# Side-chain replacements in a nanobody against a DUF4279 domain-containing protein

The target was a DUF4279 domain-containing protein, or a domain of it: MSVSIYYSARRTTPLTAAESATVERIVAARAETFPYDDEEGPYLYGPGDDGDDGILAGSTKLPGGDPGRWLPVTAHVLDSVTELRRAVGGAQWHVHMDDLDVPWDETEGYALPGMRDEALAAELGGLCDTSGTQDG

The starting binder was a nanobody, numbered sequentially along its chain: EVKLVESGGGLVQPGGSLRLSCAASGFKFRLADFGWYRQTPGKQRDLVADISIAGSTNYGDSVKGRFTISRDNTKNTVYLQMNSLKPEDTAVYYCAAVNPIIDIKLYWGQGTQVTVSS

Predicted complex (target, then binder):
Amino acid sequence: MSVSIYYSARRTTPLTAAESATVERIVAARAETFPYDDEEGPYLYGPGDDGDDGILAGSTKLPGGDPGRWLPVTAHVLDSVTELRRAVGGAQWHVHMDDLDVPWDETEGYALPGMRDEALAAELGGLCDTSGTQDG
Amino acid sequence: EVKLVESGGGLVQPGGSLRLSCAASGFKFRLADFGWYRQTPGKQRDLVADISIAGSTNYGDSVKGRFTISRDNTKNTVYLQMNSLKPEDTAVYYCAAVNPIIDIKLYWGQGTQVTVSS
Repeated sequence: MSVSIYYSARRTTPLTAAESATVERIVAARAETFPYDDEEGPYLYGPGDDGDDGILAGSTKLPGGDPGRWLPVTAHVLDSVTELRRAVGGAQWHVHMDDLDVPWDETEGYALPGMRDEALAAELGGLCDTSGTQDG
Repeated sequence: EVKLVESGGGLVQPGGSLRLSCAASGFKFRLADFGWYRQTPGKQRDLVADISIAGSTNYGDSVKGRFTISRDNTKNTVYLQMNSLKPEDTAVYYCAAVNPIIDIKLYWGQGTQVTVSS
């Protein structure tokens, strides 16, 4: 199967109305800045679909076969989840790519090695397709 | 108990069509990613197509434009519509699932044989 990012939060107290509104606002704003209209962005499951003690859960299927899209999508999704985690306090978060845990850093948030390396992103885009749709 | 049951395989002539079904039970169907794989004797299982919880799809290069994966959350069923079949599509086709809320294990069906021959 394609690689996915899975993200969830557990807390004994449910989201407050204010927290729910903030979560909706973050997801809507991140959908507006998502770089591709034919790839999957951040996606939260419906209420009651979060598992035991779950307050949030979701997943994003990463692009399957275009390495030039993989880093931008991954970075955007991890930044979106980082913003959600910072807005919803007192929860235990689990963010993973299939069975690989994504590390949390208090300054950078959820990040992978090289995720923000512009030179590496340019090289990956060039290796995939130098005449391609990656030009802005 | 997680259970995946494939059906719809059979013998078909080149250029024909088949629709495979995968009936799933033992978990919340809408909260799983699904895939179809195929295998020929002596080879590893190859990913044919997958469909995410959100409904996004992905296809292997050799089937793009000919095969369509879909899901029906009201019938707890995943489909693989196979058009313009070729002899090289002959294989055992397997349904697979991941439910990330329960665990990250990949679950498999028993497989269904597809044979494309004159």

All structures here were predicted, and the binding outcomes were computed from their interfaces rather than measured.

## The CDR loops and target M1, Y6 and E40

The first step made the replacement D33Y in the binder's CDR1, where the aspartate hydrogen-bonded to target Y6. Predicted binding was far weaker, and the starting design remained the template, the best design so far and the basis for the next step. The variant could not be placed reliably on the target, perhaps because a bulky ring cannot reproduce the short carboxylate's hydrogen bond.

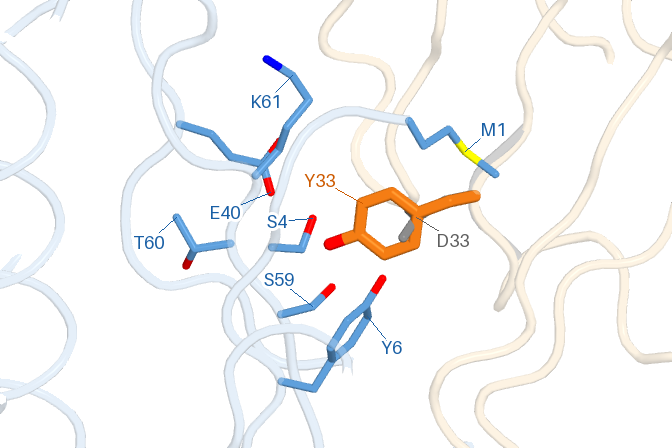
D33Y overlaid on the template's pose near target M1, S4 and Y6, with the old side chain gray, the new one orange and target residues blue. Each close-up shows one of several predicted models, with close polar atoms joined by dashes; the text counts only contacts that most of the models share.

Step 2, F34W, enlarged a CDR1 phenylalanine that only grazed target M1. The variant was predicted to bind more weakly and was dropped. Tryptophan made the same marginal contact, so the interface offered no clear explanation.

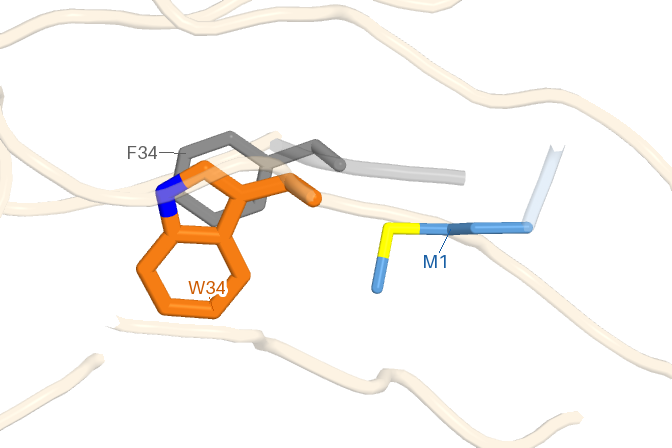
F34W beside target M1.

In step 3, A54R replaced a CDR2 alanine resting against target E40 and Y43. Predicted binding was essentially unchanged, and the template kept its alanine. Arginine preserved those contacts and hydrogen-bonded to the backbone of target G41, while binder D50 gained a salt bridge with target K61. The cost of ordering a long, flexible side chain may have offset these additions.

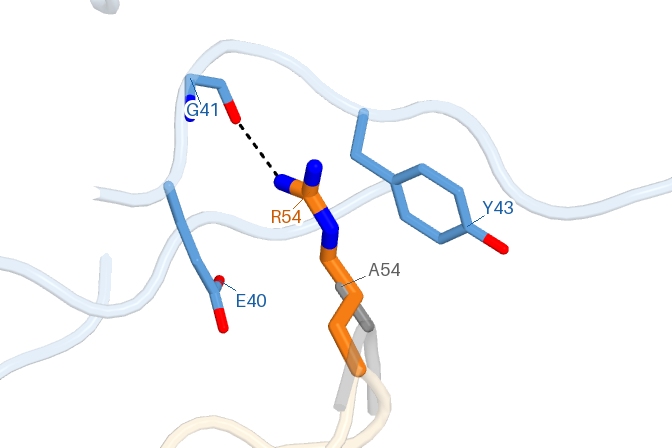
A54R with target E40, G41 and Y43.

Step 4 introduced P100E in CDR3, where proline lay against target Y6. This weakened predicted binding and was not kept. Glutamate still contacted Y6, so the penalty may have come from losing proline's rigidity or from bringing negative charge toward an acidic target.

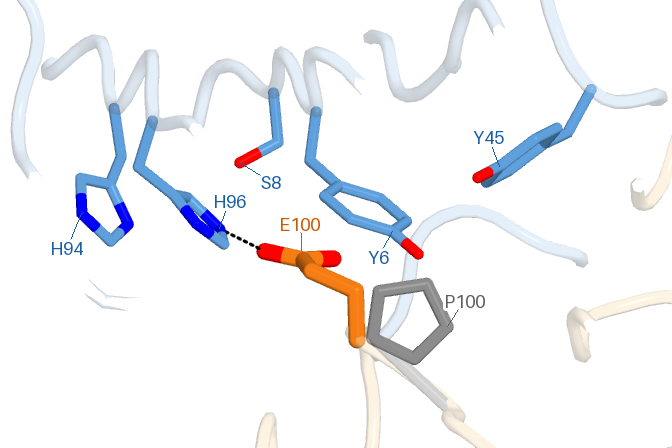
P100E among target Y6, Y45 and H96.

Binder A96, at the base of CDR3, had only a glancing contact with target M1 before step 5 made the replacement A96W. Far weaker binding was predicted, and alanine stayed. No dependable complex emerged; the large indole may have crowded M1 or disturbed the nanobody's own packing.

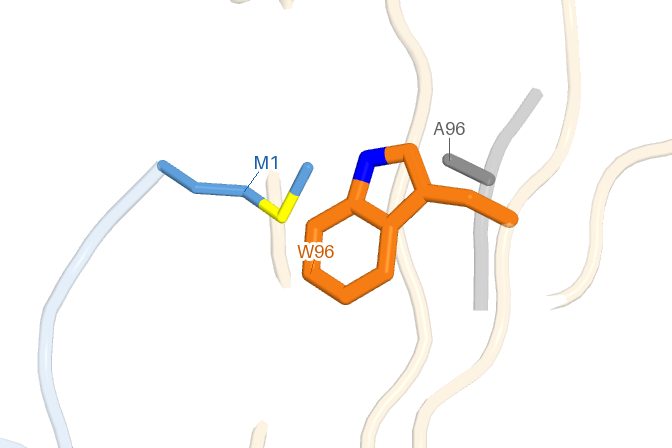
A96W near target M1.

Step 6, D33L, returned to the binder aspartate that hydrogen-bonded to target Y6. Modelled binding fell far below the template's, and the replacement was discarded. The binding geometry was uncertain. Leucine is much closer to aspartate in size than tyrosine is, so the two results together suggested a need for polar character here.

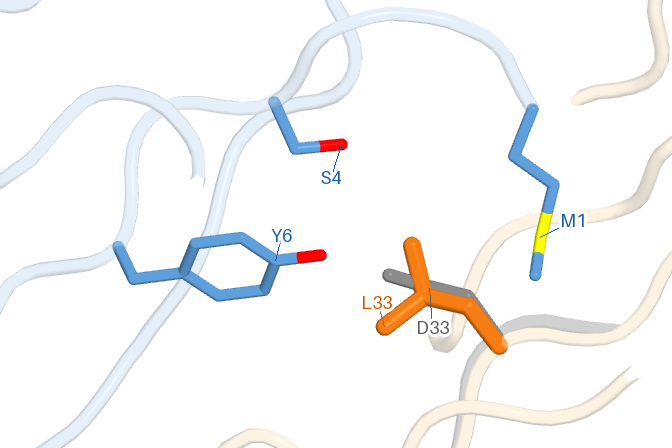
D33L superimposed on the template's pose, with target M1, S4 and Y6.

## CDR2 and CDR1 around target K61, Y45 and D49

In step 7, T57Y replaced a CDR2 threonine that scarcely reached target K61. Predicted binding was stronger, and this variant became the template. Tyrosine likewise only brushed K61, and binder N58 lost its hydrogen bond to target S2, so the contacts did not account for the gain.

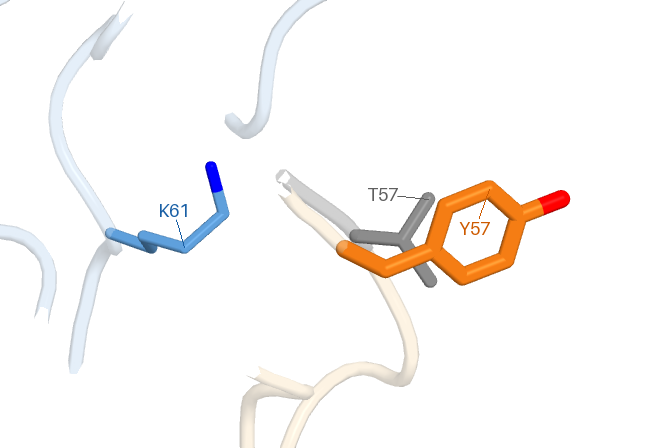
T57Y beside target K61.

Step 8 made D50A in the binder's CDR2. This aspartate sat against the target's N-terminus and formed hydrogen bonds with target S2, including its backbone. Binding was predicted to be much weaker than for the T57Y template, which was retained. The variant had no trustworthy placement, plausibly because a methyl group cannot supply those hydrogen bonds.

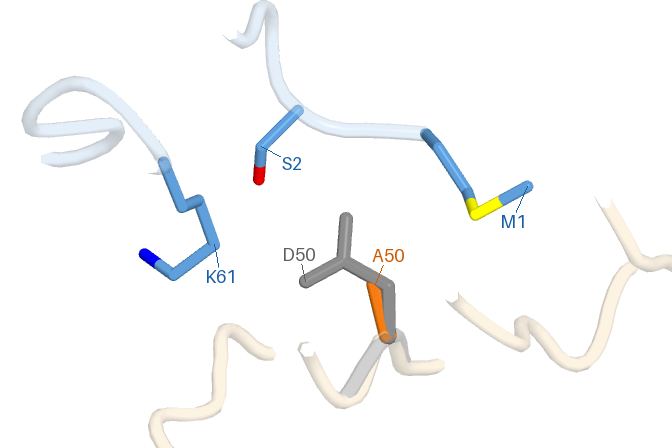
Binder D50A overlaid on the template's pose, with target M1, S2 and K61.

The replacement in step 9 was I53F, at a CDR2 isoleucine that leaned on target Y45. It greatly weakened predicted binding and was set aside. The complex was too uncertain for new contacts to be assigned. Both side chains are hydrophobic, which pointed to the ring's size or shape as the difficulty.

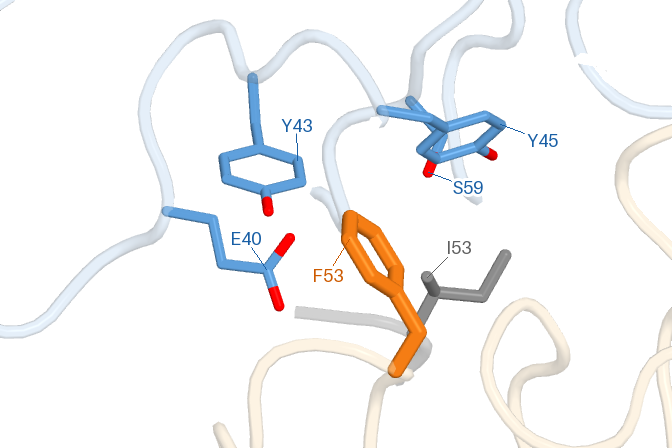
I53F with target E40, Y43, Y45 and S59.

Step 10, F34R, put a charge in place of the CDR1 phenylalanine at the fringe of target M1. Computed binding was weaker, so the template stood. Arginine remained peripheral to M1, but binder D33 gained a hydrogen bond to target S4, binder D50 formed a salt bridge with target K61, and packing against M1 passed from binder L47 to Y37. Since tryptophan had also been unfavorable, phenylalanine may have mattered mainly to the nanobody's own structure.

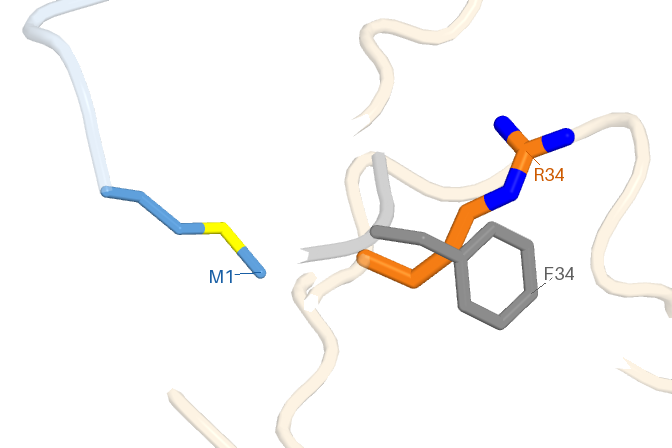
F34R near target M1.

In step 11, A54S added a hydroxyl to the binder alanine lying against target E40 and Y43. Predicted binding became far weaker, and serine was not adopted. No reliable arrangement of the partners was obtained. A polar group may be costly to bury here, whereas the tolerated arginine could have offered the nonpolar stem of its side chain.

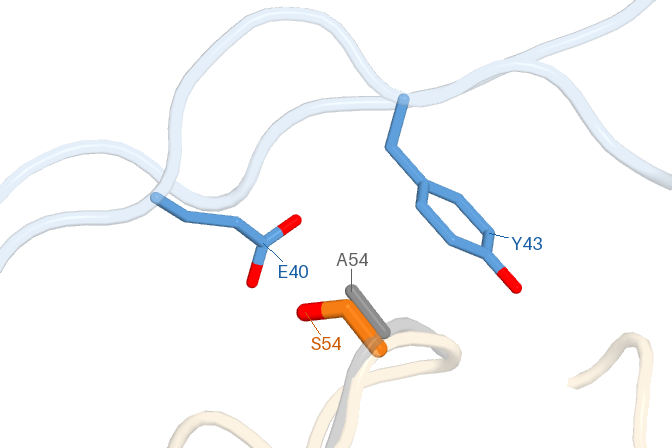
A54S laid onto the template's pose beside target E40 and Y43.

Binder R30 in CDR1 formed a salt bridge with target D49, and step 12 neutralized it with R30Q. The prediction was for much weaker binding, leaving the template unchanged. Glutamine hardly contacted D49, the nanobody shifted on the target, and binder P100 lost a contact with target Y45. The charge pair had probably helped to hold the binder in position.

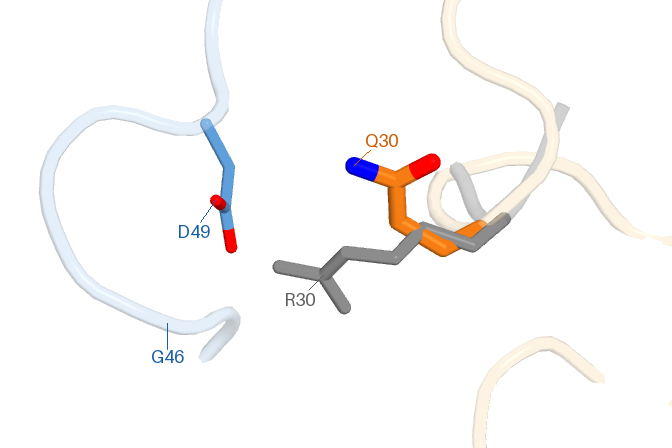
R30Q with target G46 and D49.

Step 13, A54N, again replaced the binder alanine next to target E40 and Y43. Predicted binding was far weaker, and alanine was retained. The variant's position on the target was unresolved. Like serine, asparagine carries polar atoms close to the backbone, supporting the inference that this spot preferred a nonpolar surface.

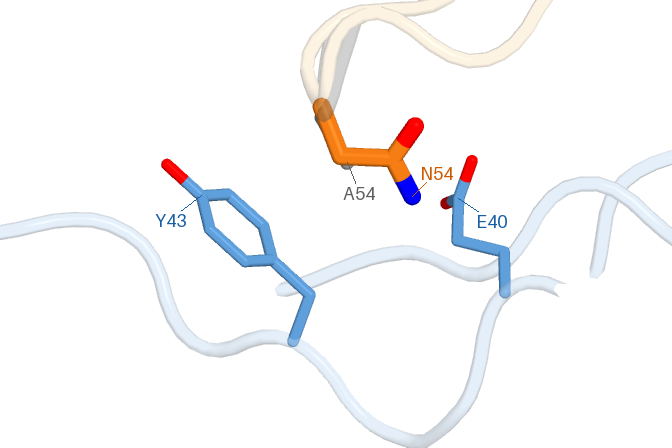
A54N overlaid on the template's pose, with target E40 and Y43.

## The target's N-terminus and the loops at G64 and Y45

Step 14 introduced N58F in CDR2, where the template's asparagine lay loosely near target S2, K61, G64 and G65. Stronger binding was predicted, and the replacement joined T57Y in the template. Phenylalanine settled against target G64, although binder P100 lost its packing with target Y45. Glycine leaves the backbone accessible to a flat ring, and this contact probably came at little cost because the asparagine's hydrogen bond to S2 was already gone.

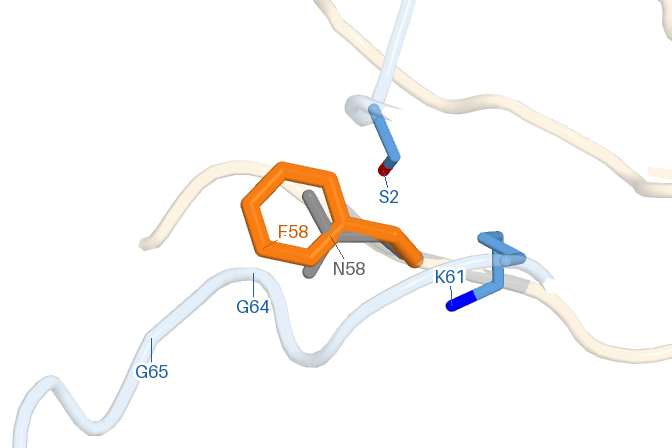
N58F among target S2, K61, G64 and G65.

In step 15, I53F was applied to the new template, replacing the isoleucine that contacted target Y45. Modelled binding was again much weaker, and the variant was dropped. It had no well-defined placement, suggesting that N58F had done nothing to make room for a ring here.

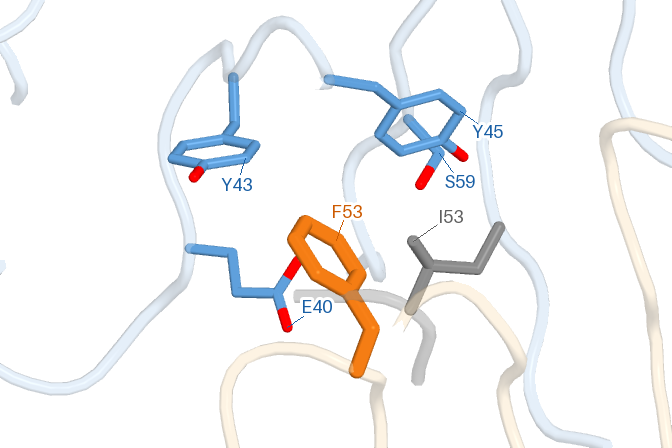
I53F beside target E40, Y43, Y45 and S59.

Step 16, R30Y, replaced the binder arginine paired with target D49. Predicted binding weakened sharply, so arginine stayed. Tyrosine hydrogen-bonded to the backbone of target G48, and binder D33 gained packing against target Y6, but the salt bridge was absent. As with glutamine, a neutral side chain apparently could not stand in for the positive charge.

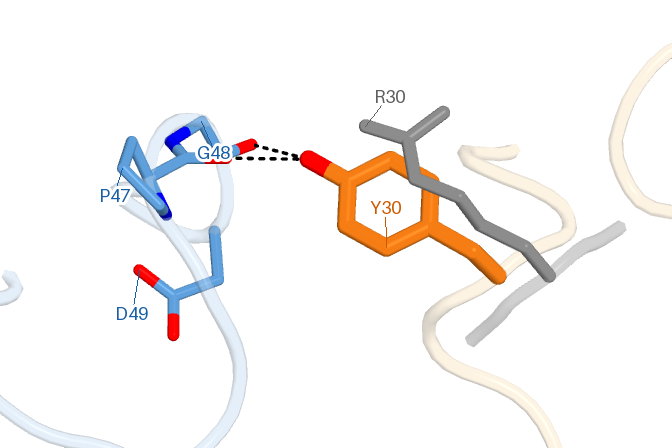
R30Y with target P47, G48 and D49.

With I53Y, step 17 placed tyrosine where the binder's isoleucine met target Y45. The variant was predicted to bind far more weakly and was not carried forward. Its contacts could not be established, but the agreement with phenylalanine implied that this space suited a compact aliphatic group better than an aromatic one.

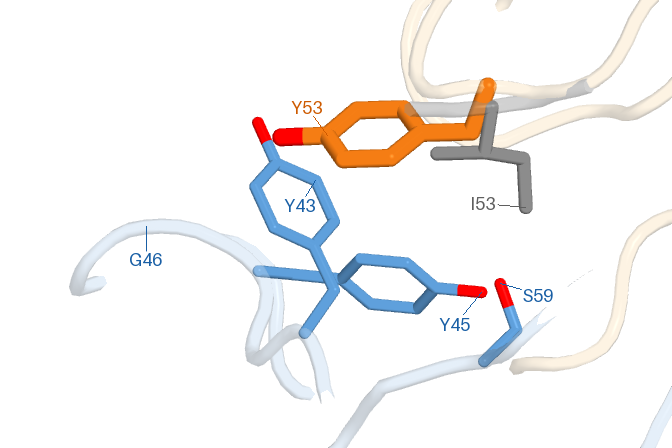
I53Y near target Y43, Y45, G46 and S59.

Step 18 made D50N at the binder aspartate that rested on target M1 and hydrogen-bonded to target S2. Far weaker binding was computed, and the template was kept. No credible binding geometry resulted, although asparagine is nearly the same shape as aspartate. Together with D50A, this suggested a need for the carboxylate itself, as an acceptor for S2 or as a negative charge near target K61.

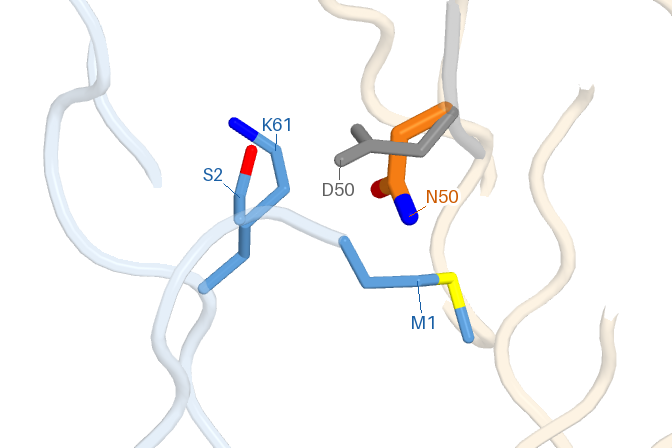
Binder D50N superimposed on the template's pose, with target M1, S2 and K61.

## The whole interface

The best design carried T57Y and N58F, had a confidently modelled interface, and was predicted to bind more strongly than the starting nanobody: EVKLVESGGGLVQPGGSLRLSCAASGFKFRLADFGWYRQTPGKQRDLVADISIAGSYFYGDSVKGRFTISRDNTKNTVYLQMNSLKPEDTAVYYCAAVNPIIDIKLYWGQGTQVTVSS

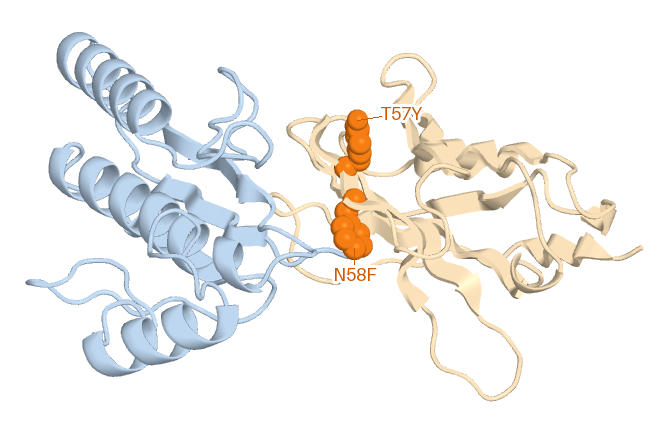
The final complex, with the target pale blue, the binder pale orange and the side chains changed by T57Y and N58F shown as orange spheres.

The predictions favored a binder with precisely placed charged side chains: R30 paired with target D49, D33 hydrogen-bonded to target Y6, and D50 engaging target M1 and S2. Every neutral replacement tried at these positions made predicted binding far weaker. In CDR2 they favored compact nonpolar groups, with I53 against target Y45 and A54 against target E40 and Y43, although arginine was tolerated at 54. Aromatic rings helped at binder position 58, against target G64, and at 57, for no evident reason.

Other contacts in the final model went untested. Binder Y37, L47, V98 and L106 surrounded target M1, binder S52 and S56 hydrogen-bonded to target E40, and binder L31 and I101 lay against target Y45.

Within the binder, the predictions argued against aromatic rings at 53, short polar side chains at 54, tryptophan at 96, glutamate in place of P100, and tryptophan or arginine in place of F34. Added contacts alone were a poor guide, and the favored replacements were those that put a ring at a lightly engaged CDR2 position while leaving the charged anchors intact.